Reading the interface of a minibinder designed against a NUDIX hydrolase

The target, a NUDIX hydrolase from Actinoplanes or possibly one domain of it: MVSRRAGRVLLVDLAGRALLLHGGDPARPGMHWWFTPGGGLEAGESPTQAAARELFEETGLRVDPAELSASIRHEQAEFSYNGRAYVQTQDFFLFRVADWQVDTAGMDAEEQLTITEHRWWSAAEIEASDELIYPADLAALLRSQEP

The starting design, a minibinder of 75 residues: MKEKVKKQLEKIKEKNPELIEEYAKNPFKPIDFFFEELIKNGFSFTIEENEIVYEEIIKFFKKELRELKKKKKKQ

Predicted starting complex, target first:
């Protein structure tokens, strides 16, 4: 079991939709799910620094860590990836954009192989979907951030 | 192939009913367990078929969780 800390961004457009990435796990060929931009902390990073860095790598959007909200959700998640088991403590931060054209050029080689799509989802679409979307209560989280 | 998979998923659920609620908290382990149980019961899939099977497992869990919520609401 590997302990990891992560920062994630609930990136919300003017229509109230969240940007999600679609990816899989090399150890589970064919299994895919939707998730928020974000990832693990590097040495010396705060959660907002990790969230901002991952957001840029995954979407091309540059955000100063100070522009991210206070944590809107703090949780511990258990999962496996590429055959390793993790306990991840993570924080979600809100950032709003008018519109943004996702640019995936900053993804590393592993991400480009495993992250296959991106899409803006409304809370209603998340609730109606039969797809796996993480976290499981993302629609409720998104609704809680409506102005 | 979908019909045979669906029948086996029902059998796996009958032996492991607690996984329906566990799915709501953390979906990955229950999904993996169901996929592995299919393999143990003689199913074999191509990489492309894996995607369809995972989709069927996820649909199955979502349906079962809705049914469980309906039972709790009535009680």
């Amino acid at each position: 079991m590997v302990s990891r800390r992560a920062g994630r961004v609930l990136l919300v457009d003017l229509a109230g939709r969240a940007l999600l990435l679609h990816g899989g796990d090399p150890a589970r060929p064919g299994m895919h799910w939707w998730f928020t931009p974000g990832g693990g902390l590097e040495a010396g990073e705060s959660p907002t620094q990790a969230a901002a860095r991952e957001l840029f790598e995954e979407t091309g959007l540059r955000v100063d860590p100070a522009e991210l909200s206070a944590s809107i959700r703090h949780e511990q998640a258990e999962f496996s990836y590429n055959g390793r088991a993790y306990v991840q403590t993570q924080d979600f931060f809100l950032f709003r954009v008018a519109d943004w054209q996702v640019d995936t050029a900053g993804m590393d080689a592993e991400e480009q192989l495993t992250i296959t799509e991106h899409r803006w989802w409304s809370a209603a679409e998340i609730e109606a979907s039969d797809e796996l979307i993480y976290p499981a209560d993302l629609a409720a989280l998104l609704r809680s951030q409506e102005p | 192939m979908k019909e045979k998979v669906k029948k086996q998923l029902e059998k796996i659920k009958e032996k492991n009913p607690e996984l329906i609620e566990e799915y709501a908290k953390n979906p990955f382990k229950p999904i993996d367990f169901f996929f592995e149980e299919l393999i143990k019961n003689g199913f074999s899939f191509t990489i492309e078929e894996n995607e369809i099977v995972y989709e069927e497992i996820i649909k199955f869990f979502k349906k079962e969780l809705r049914e469980l919520k309906k039972k709790k609401k009535k009680q």

The site on the target consisted mostly of loops. One stretch ran from R28 through P29, G30, M31 and H32 to the strand residue W33. Another included S129, D130, E131, L132, Y134 and A136, with the helical I126 just before it, and a strand contributed E78. All structures and rankings described here were computed, and none was measured in a laboratory.

The starting binder met this surface mainly with its third and fourth helices. From helix 3, P27 rested on the target's L132, F28 on its M31, W33 and F79, and I31 on its M31, while D32 formed a salt bridge with its R28. From helix 4, E51 and Y54 lay against the first target loop, and I58, K59 and K62 against the second. The binder's N26, N50 and K62 made hydrogen bonds to target backbone. Each candidate was made from the best design so far and compared with it.

The first candidate combined A24I and P27I, and it ranked lower. The binder's A24, in helix 2, had only grazed the target's A136, while P27 had rested on L132. The variant had no reliable predicted pose, so its new contacts could not be read. Isoleucine is bulkier than alanine and lacks the ring by which proline restrains the backbone. Crowding or a changed helix start were both plausible, and the two mutations could not be separated.

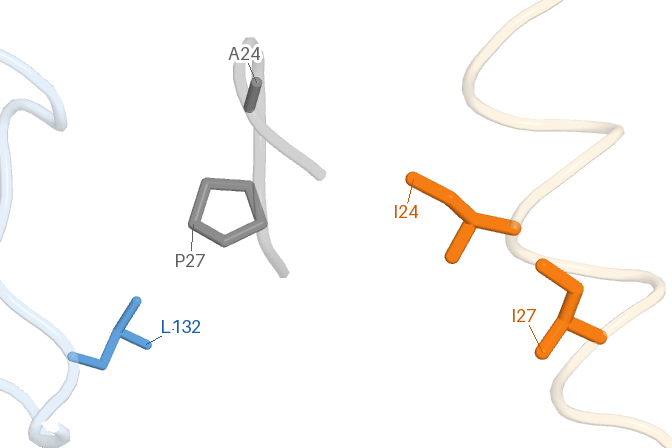
P27I and A24I near the target's L132, with the variant laid onto the earlier pose, old side chains in gray, new ones in orange and target residues in blue. Only one of the repeated predictions is pictured each time, with dashes for its possible hydrogen bonds; the text follows the consensus of the predictions, so the two can differ.

Pairing P27I with R66Y also gave a lower rank. The binder's R66, in helix 4, had been in marginal contact with the target's D130, and tyrosine removed a positive charge near that acid. Again no dependable pose emerged. The shared mutation cast suspicion on P27I, although it was never tried alone.

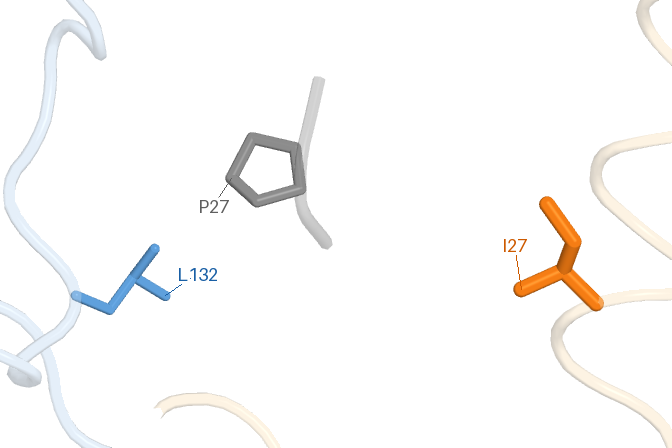
P27I beside the target's L132, with the variant superimposed on the earlier pose.

With Y54S, the candidate ranked lower. The binder's tyrosine had extended from helix 4 to cover the target's G30 and M31, and with serine the binder could not be placed confidently. Glycine leaves the loop's backbone exposed to a flat ring, and serine was probably too short to cover it.

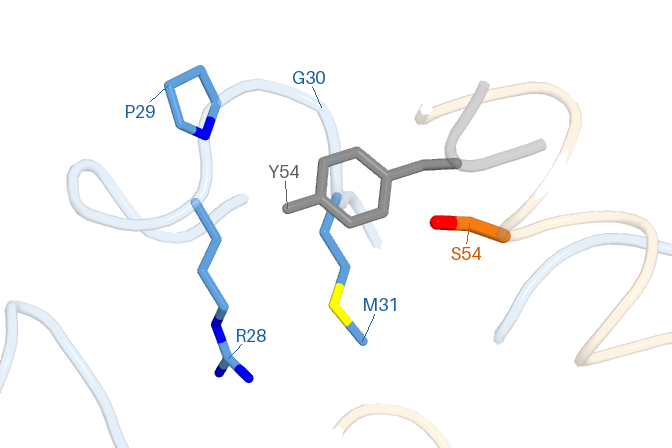
Y54S with the target's R28, P29, G30 and M31.

Y54L ranked lower too. Leucine offered more nonpolar surface than serine, yet the packing on the target's G30 and M31 gave way to an uncertain pose. This suggested that the position needed a particular shape as well as hydrophobicity.

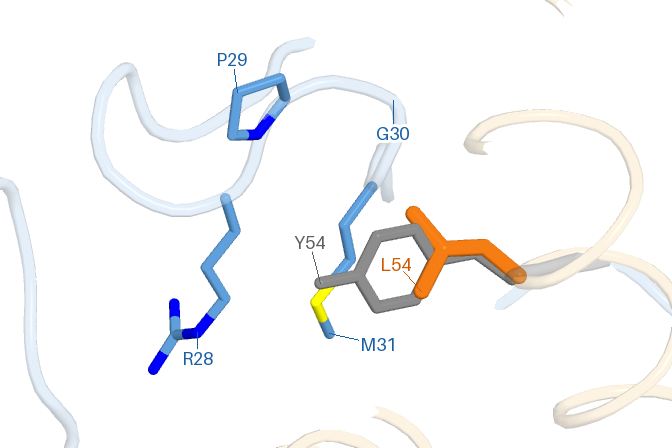
Y54L, overlaid on the earlier pose, next to the target's R28, P29, G30 and M31.

K63R ranked higher and became the best design so far. Neither lysine nor arginine at this helix 4 position had a lasting contact with the target. However, the binder's R66, about one turn away, gained a salt bridge with the target's D130. The mutation kept the positive charge and may have acted indirectly, by influencing how its neighbour sat.

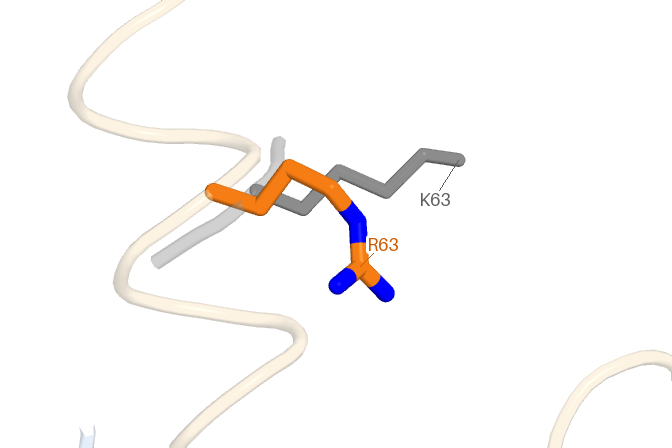
K63R, with no target residue close enough to be drawn.

On this new background, Y54M ranked far lower. The binder's tyrosine now lay against the target's R28 and M31, whereas the methionine variant had no trustworthy pose. Methionine is long and nonpolar, but its flexible chain presumably could not stand in for a broad, rigid ring.

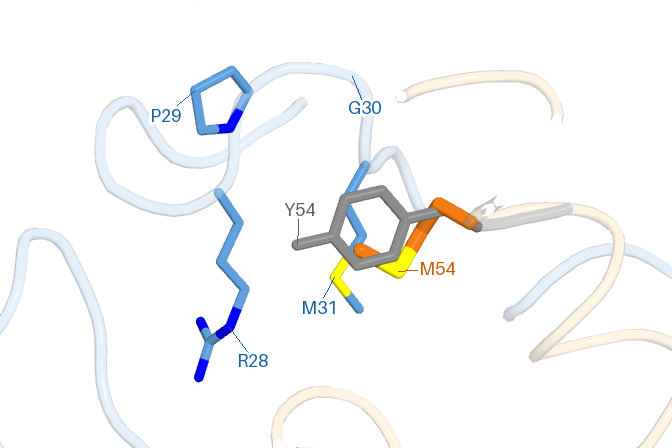
Y54M, placed on the earlier pose, with the target's R28, P29, G30 and M31.

The mutation I31V put the candidate far lower. Both isoleucine and valine at this helix 3 position packed against the target's M31, so the contacts alone did not explain the drop. Valine is shorter by one carbon and may have left a looser fit, since touching the same partner does not mean filling the same space.

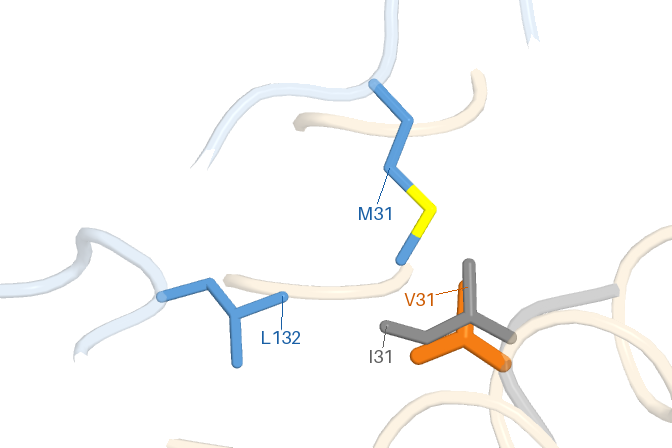
I31V alongside the target's M31 and L132.

Q8E and F61L together ranked higher, and both were carried forward with K63R. Position 8 in the binder's helix 1 gained a negative charge, and position 61 in helix 4 took a smaller nonpolar side chain. Neither touched the target consistently before or after, and the salt bridge from the binder's R66 to the target's D130 disappeared. An effect on the binder's own fold was possible, but the contacts gave no explanation and neither mutation could be credited alone.

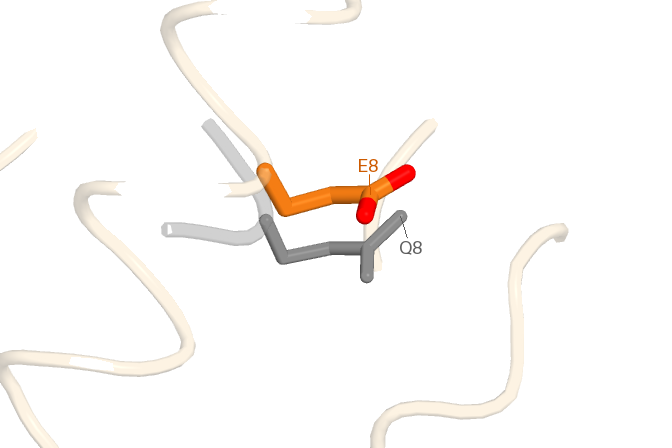
Q8E, with no target residue near enough to appear.

A candidate carrying N50Y and I58L ranked far lower. In helix 4, N50 had made a hydrogen bond to the backbone of the target's P29, and I58 had packed on its L132. No reliable pose remained. Tyrosine could hardly place a hydrogen bond donor where the short asparagine did, and leucine branches differently from isoleucine, so either change might have spoiled the fit.

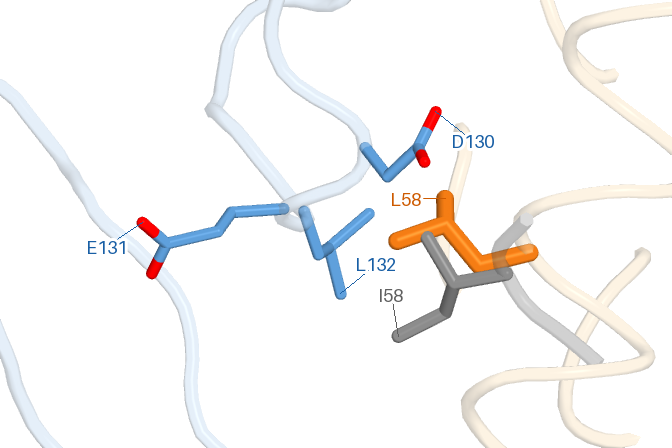
I58L near the target's D130, E131 and L132.

F28A ranked far lower. From helix 3, the binder's phenylalanine had reached the target's M31, W33, L132 and Y134, joining the two stretches of the site. With alanine the placement became uncertain. Removing the ring most likely emptied the hydrophobic centre of the interface.

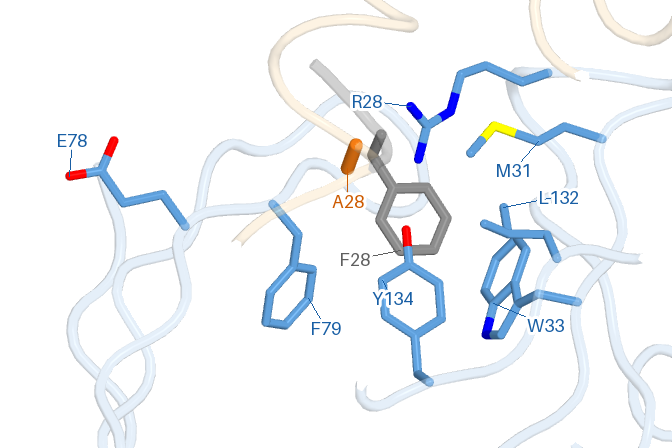
F28A among the target's R28, M31, W33, E78, F79, L132 and Y134.

I47L left the rank about the same and was not kept. Both side chains, in the binder's helix 4, only brushed the target's P29. At such a peripheral contact, the branching of the side chain seemed to matter little.

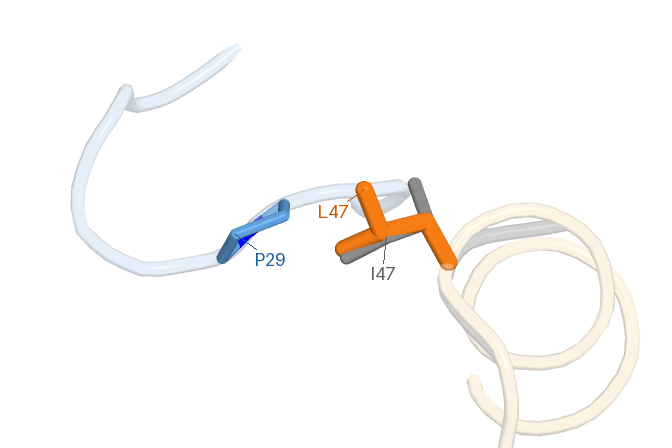
I47L next to the target's P29.

The rank fell far lower with K59E. The binder's lysine, in helix 4, had lain against the target's D130, and the glutamate variant lacked a dependable pose. Although the original contact was packing and not a salt bridge, the mutation put a negative charge beside the target's acidic D130 and E131. Repulsion was a reasonable inference.

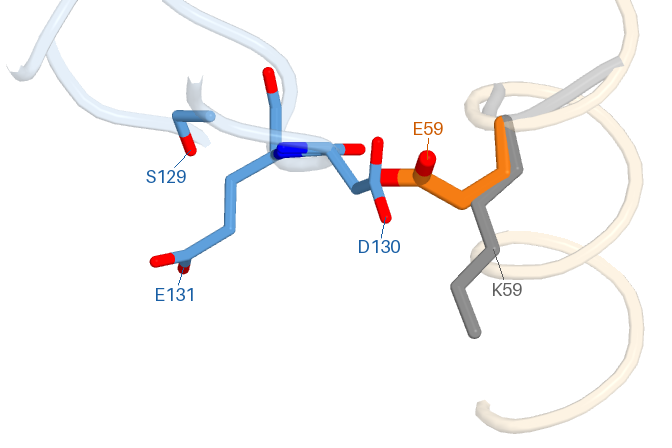
K59E, superimposed on the earlier pose, with the target's S129, D130 and E131.

Y54R ranked far lower. The binder lost the ring that had rested on the target's R28 and M31, and it could not be positioned with confidence. Arginine has a flat end, but that end is charged and sits on a flexible chain. Like the earlier replacements it lacked an aromatic ring, and it may also have been repelled by the target's R28.

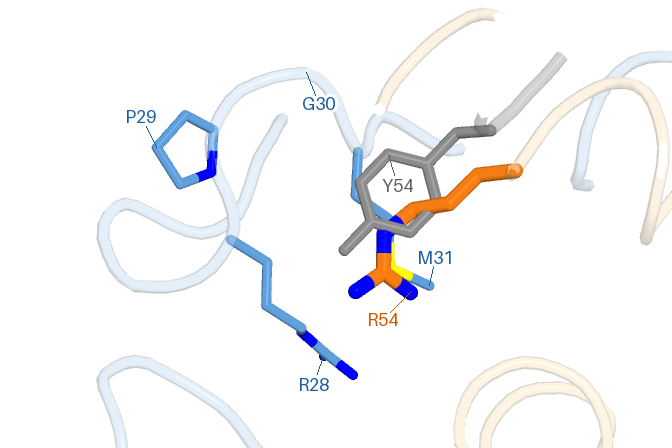
Y54R with the target's R28, P29, G30 and M31.

Combining N50L with K59E gave a far lower rank. The binder's N50 had bonded to the backbone of the target's P29 and its K59 had packed on D130, but the variant's pose was unresolved. A leucine side chain cannot make that hydrogen bond. Still, K59E had produced a large drop by itself, so this candidate said little about position 50.

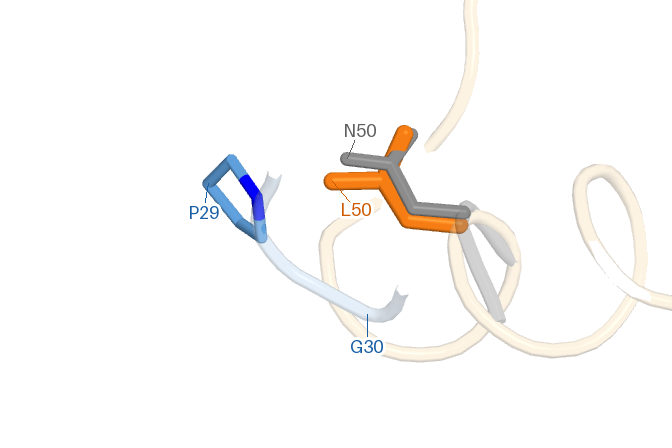
N50L, laid onto the earlier pose, near the target's P29 and G30.

With Y54F the candidate ranked about level, and tyrosine was retained. Phenylalanine still packed on the target's M31, though no longer on its R28. Set beside serine, leucine, methionine and arginine, this result suggested that the aromatic ring was the important feature and that the hydroxyl was dispensable.

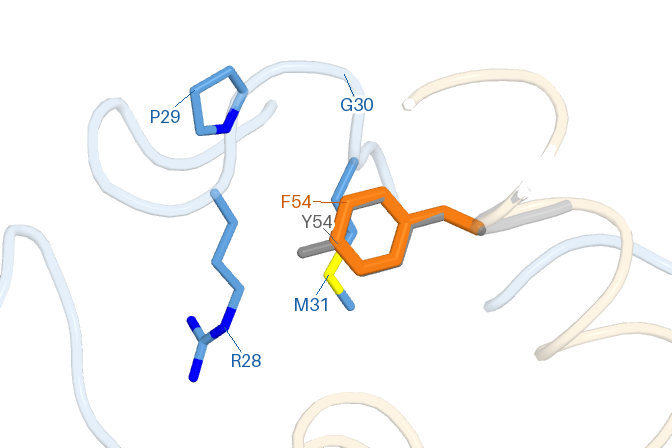
Y54F beside the target's R28, P29, G30 and M31.

F33D with F60L ranked far lower. These phenylalanines, in the binder's helices 3 and 4, had no persistent target contact, yet the variant had no reliable pose. They may have helped hold the helices together, in which case a charged aspartate or a smaller leucine could have disturbed the fold. The pair did not reveal which mattered.

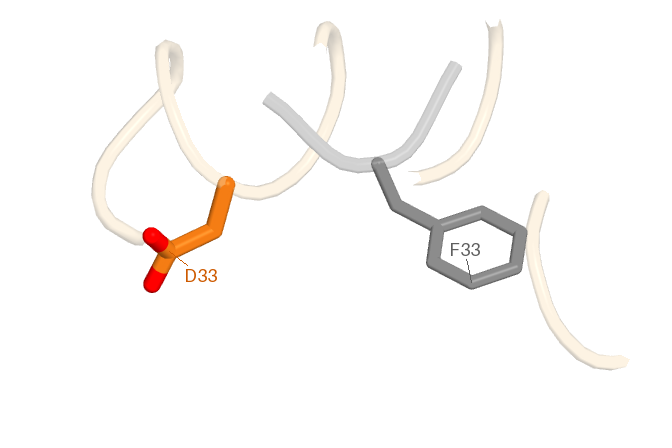
F33D, overlaid on the earlier pose, with no target residue within drawing range.

I39K ranked higher and joined the best design so far. This helix 3 position had no regular contact with the target as either isoleucine or lysine. Elsewhere, the binder's Y54 gained packing on the target's G30, and its I58 on the target's E131. Lysine suits helices and exposure to water, so it may have helped the binder settle against both loops, though any such effect was indirect.

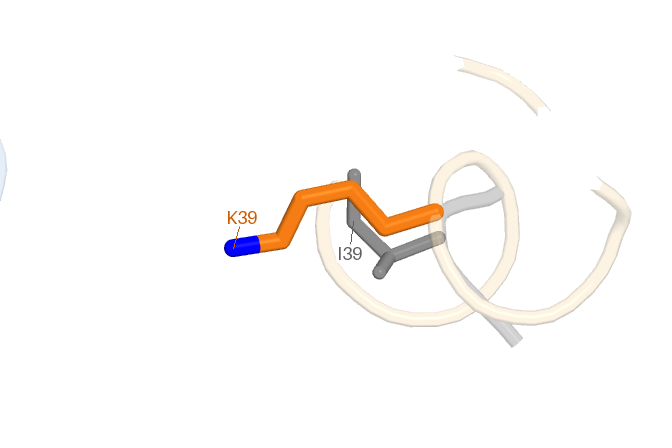
I39K, with no target residue close enough to show.

Y23H ranked lower. The binder's tyrosine, in helix 2, had lightly touched the target's L132 and A136, while histidine grazed only L132. The binder also lost the hydrogen bond from N26 to the backbone of the target's E78, and the packing of F28 on the target's Y134. The larger ring may therefore have supported the neighbouring segment that made those contacts.

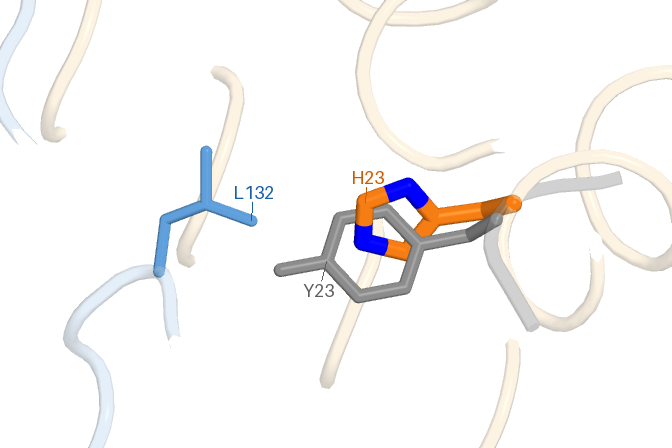
Y23H near the target's L132.

The best design overall carried Q8E, I39K, F61L and K63R. It ranked far higher than the start and had a confidently predicted interface, in which the salt bridge from the binder's R66 to the target's D130 was present again. None of the four mutated residues had a steady target contact of its own.

The final sequence: MKEKVKKELEKIKEKNPELIEEYAKNPFKPIDFFFEELKKNGFSFTIEENEIVYEEIIKFLKRELRELKKKKKKQ

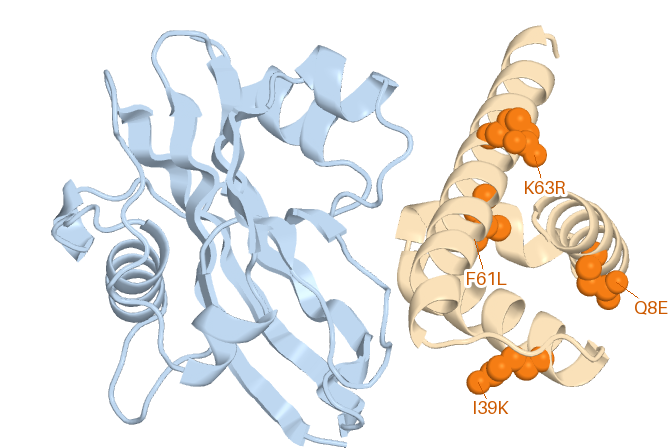
The whole final complex, with the target in pale blue, the binder in pale orange and the side chains that differ from the start as orange spheres.

The predictions favored a binder with a closely fitted hydrophobic centre: phenylalanine at 28 against the target's M31, W33, L132 and Y134, isoleucine at 31 against its M31 and L132, and an aromatic ring at 54 over the loop carrying M31. They also favored lysine over glutamate at 59, beside the target's D130, and tyrosine over histidine at 23. The binder's P27, N50 and I58 seemed worth keeping, although they were changed only in pairs. Around this centre, the modelled interface used backbone hydrogen bonds from the binder's N26, N50 and K62, and salt bridges from its D32 and R66 to the target's R28 and D130, respectively.

The predictions argued against shrinking binder positions 28 or 31, removing the ring at 54, placing an acid at 59, or replacing F33 and F60 together with aspartate and leucine. The computed gains came from keeping the contact residues and adjusting positions away from the target.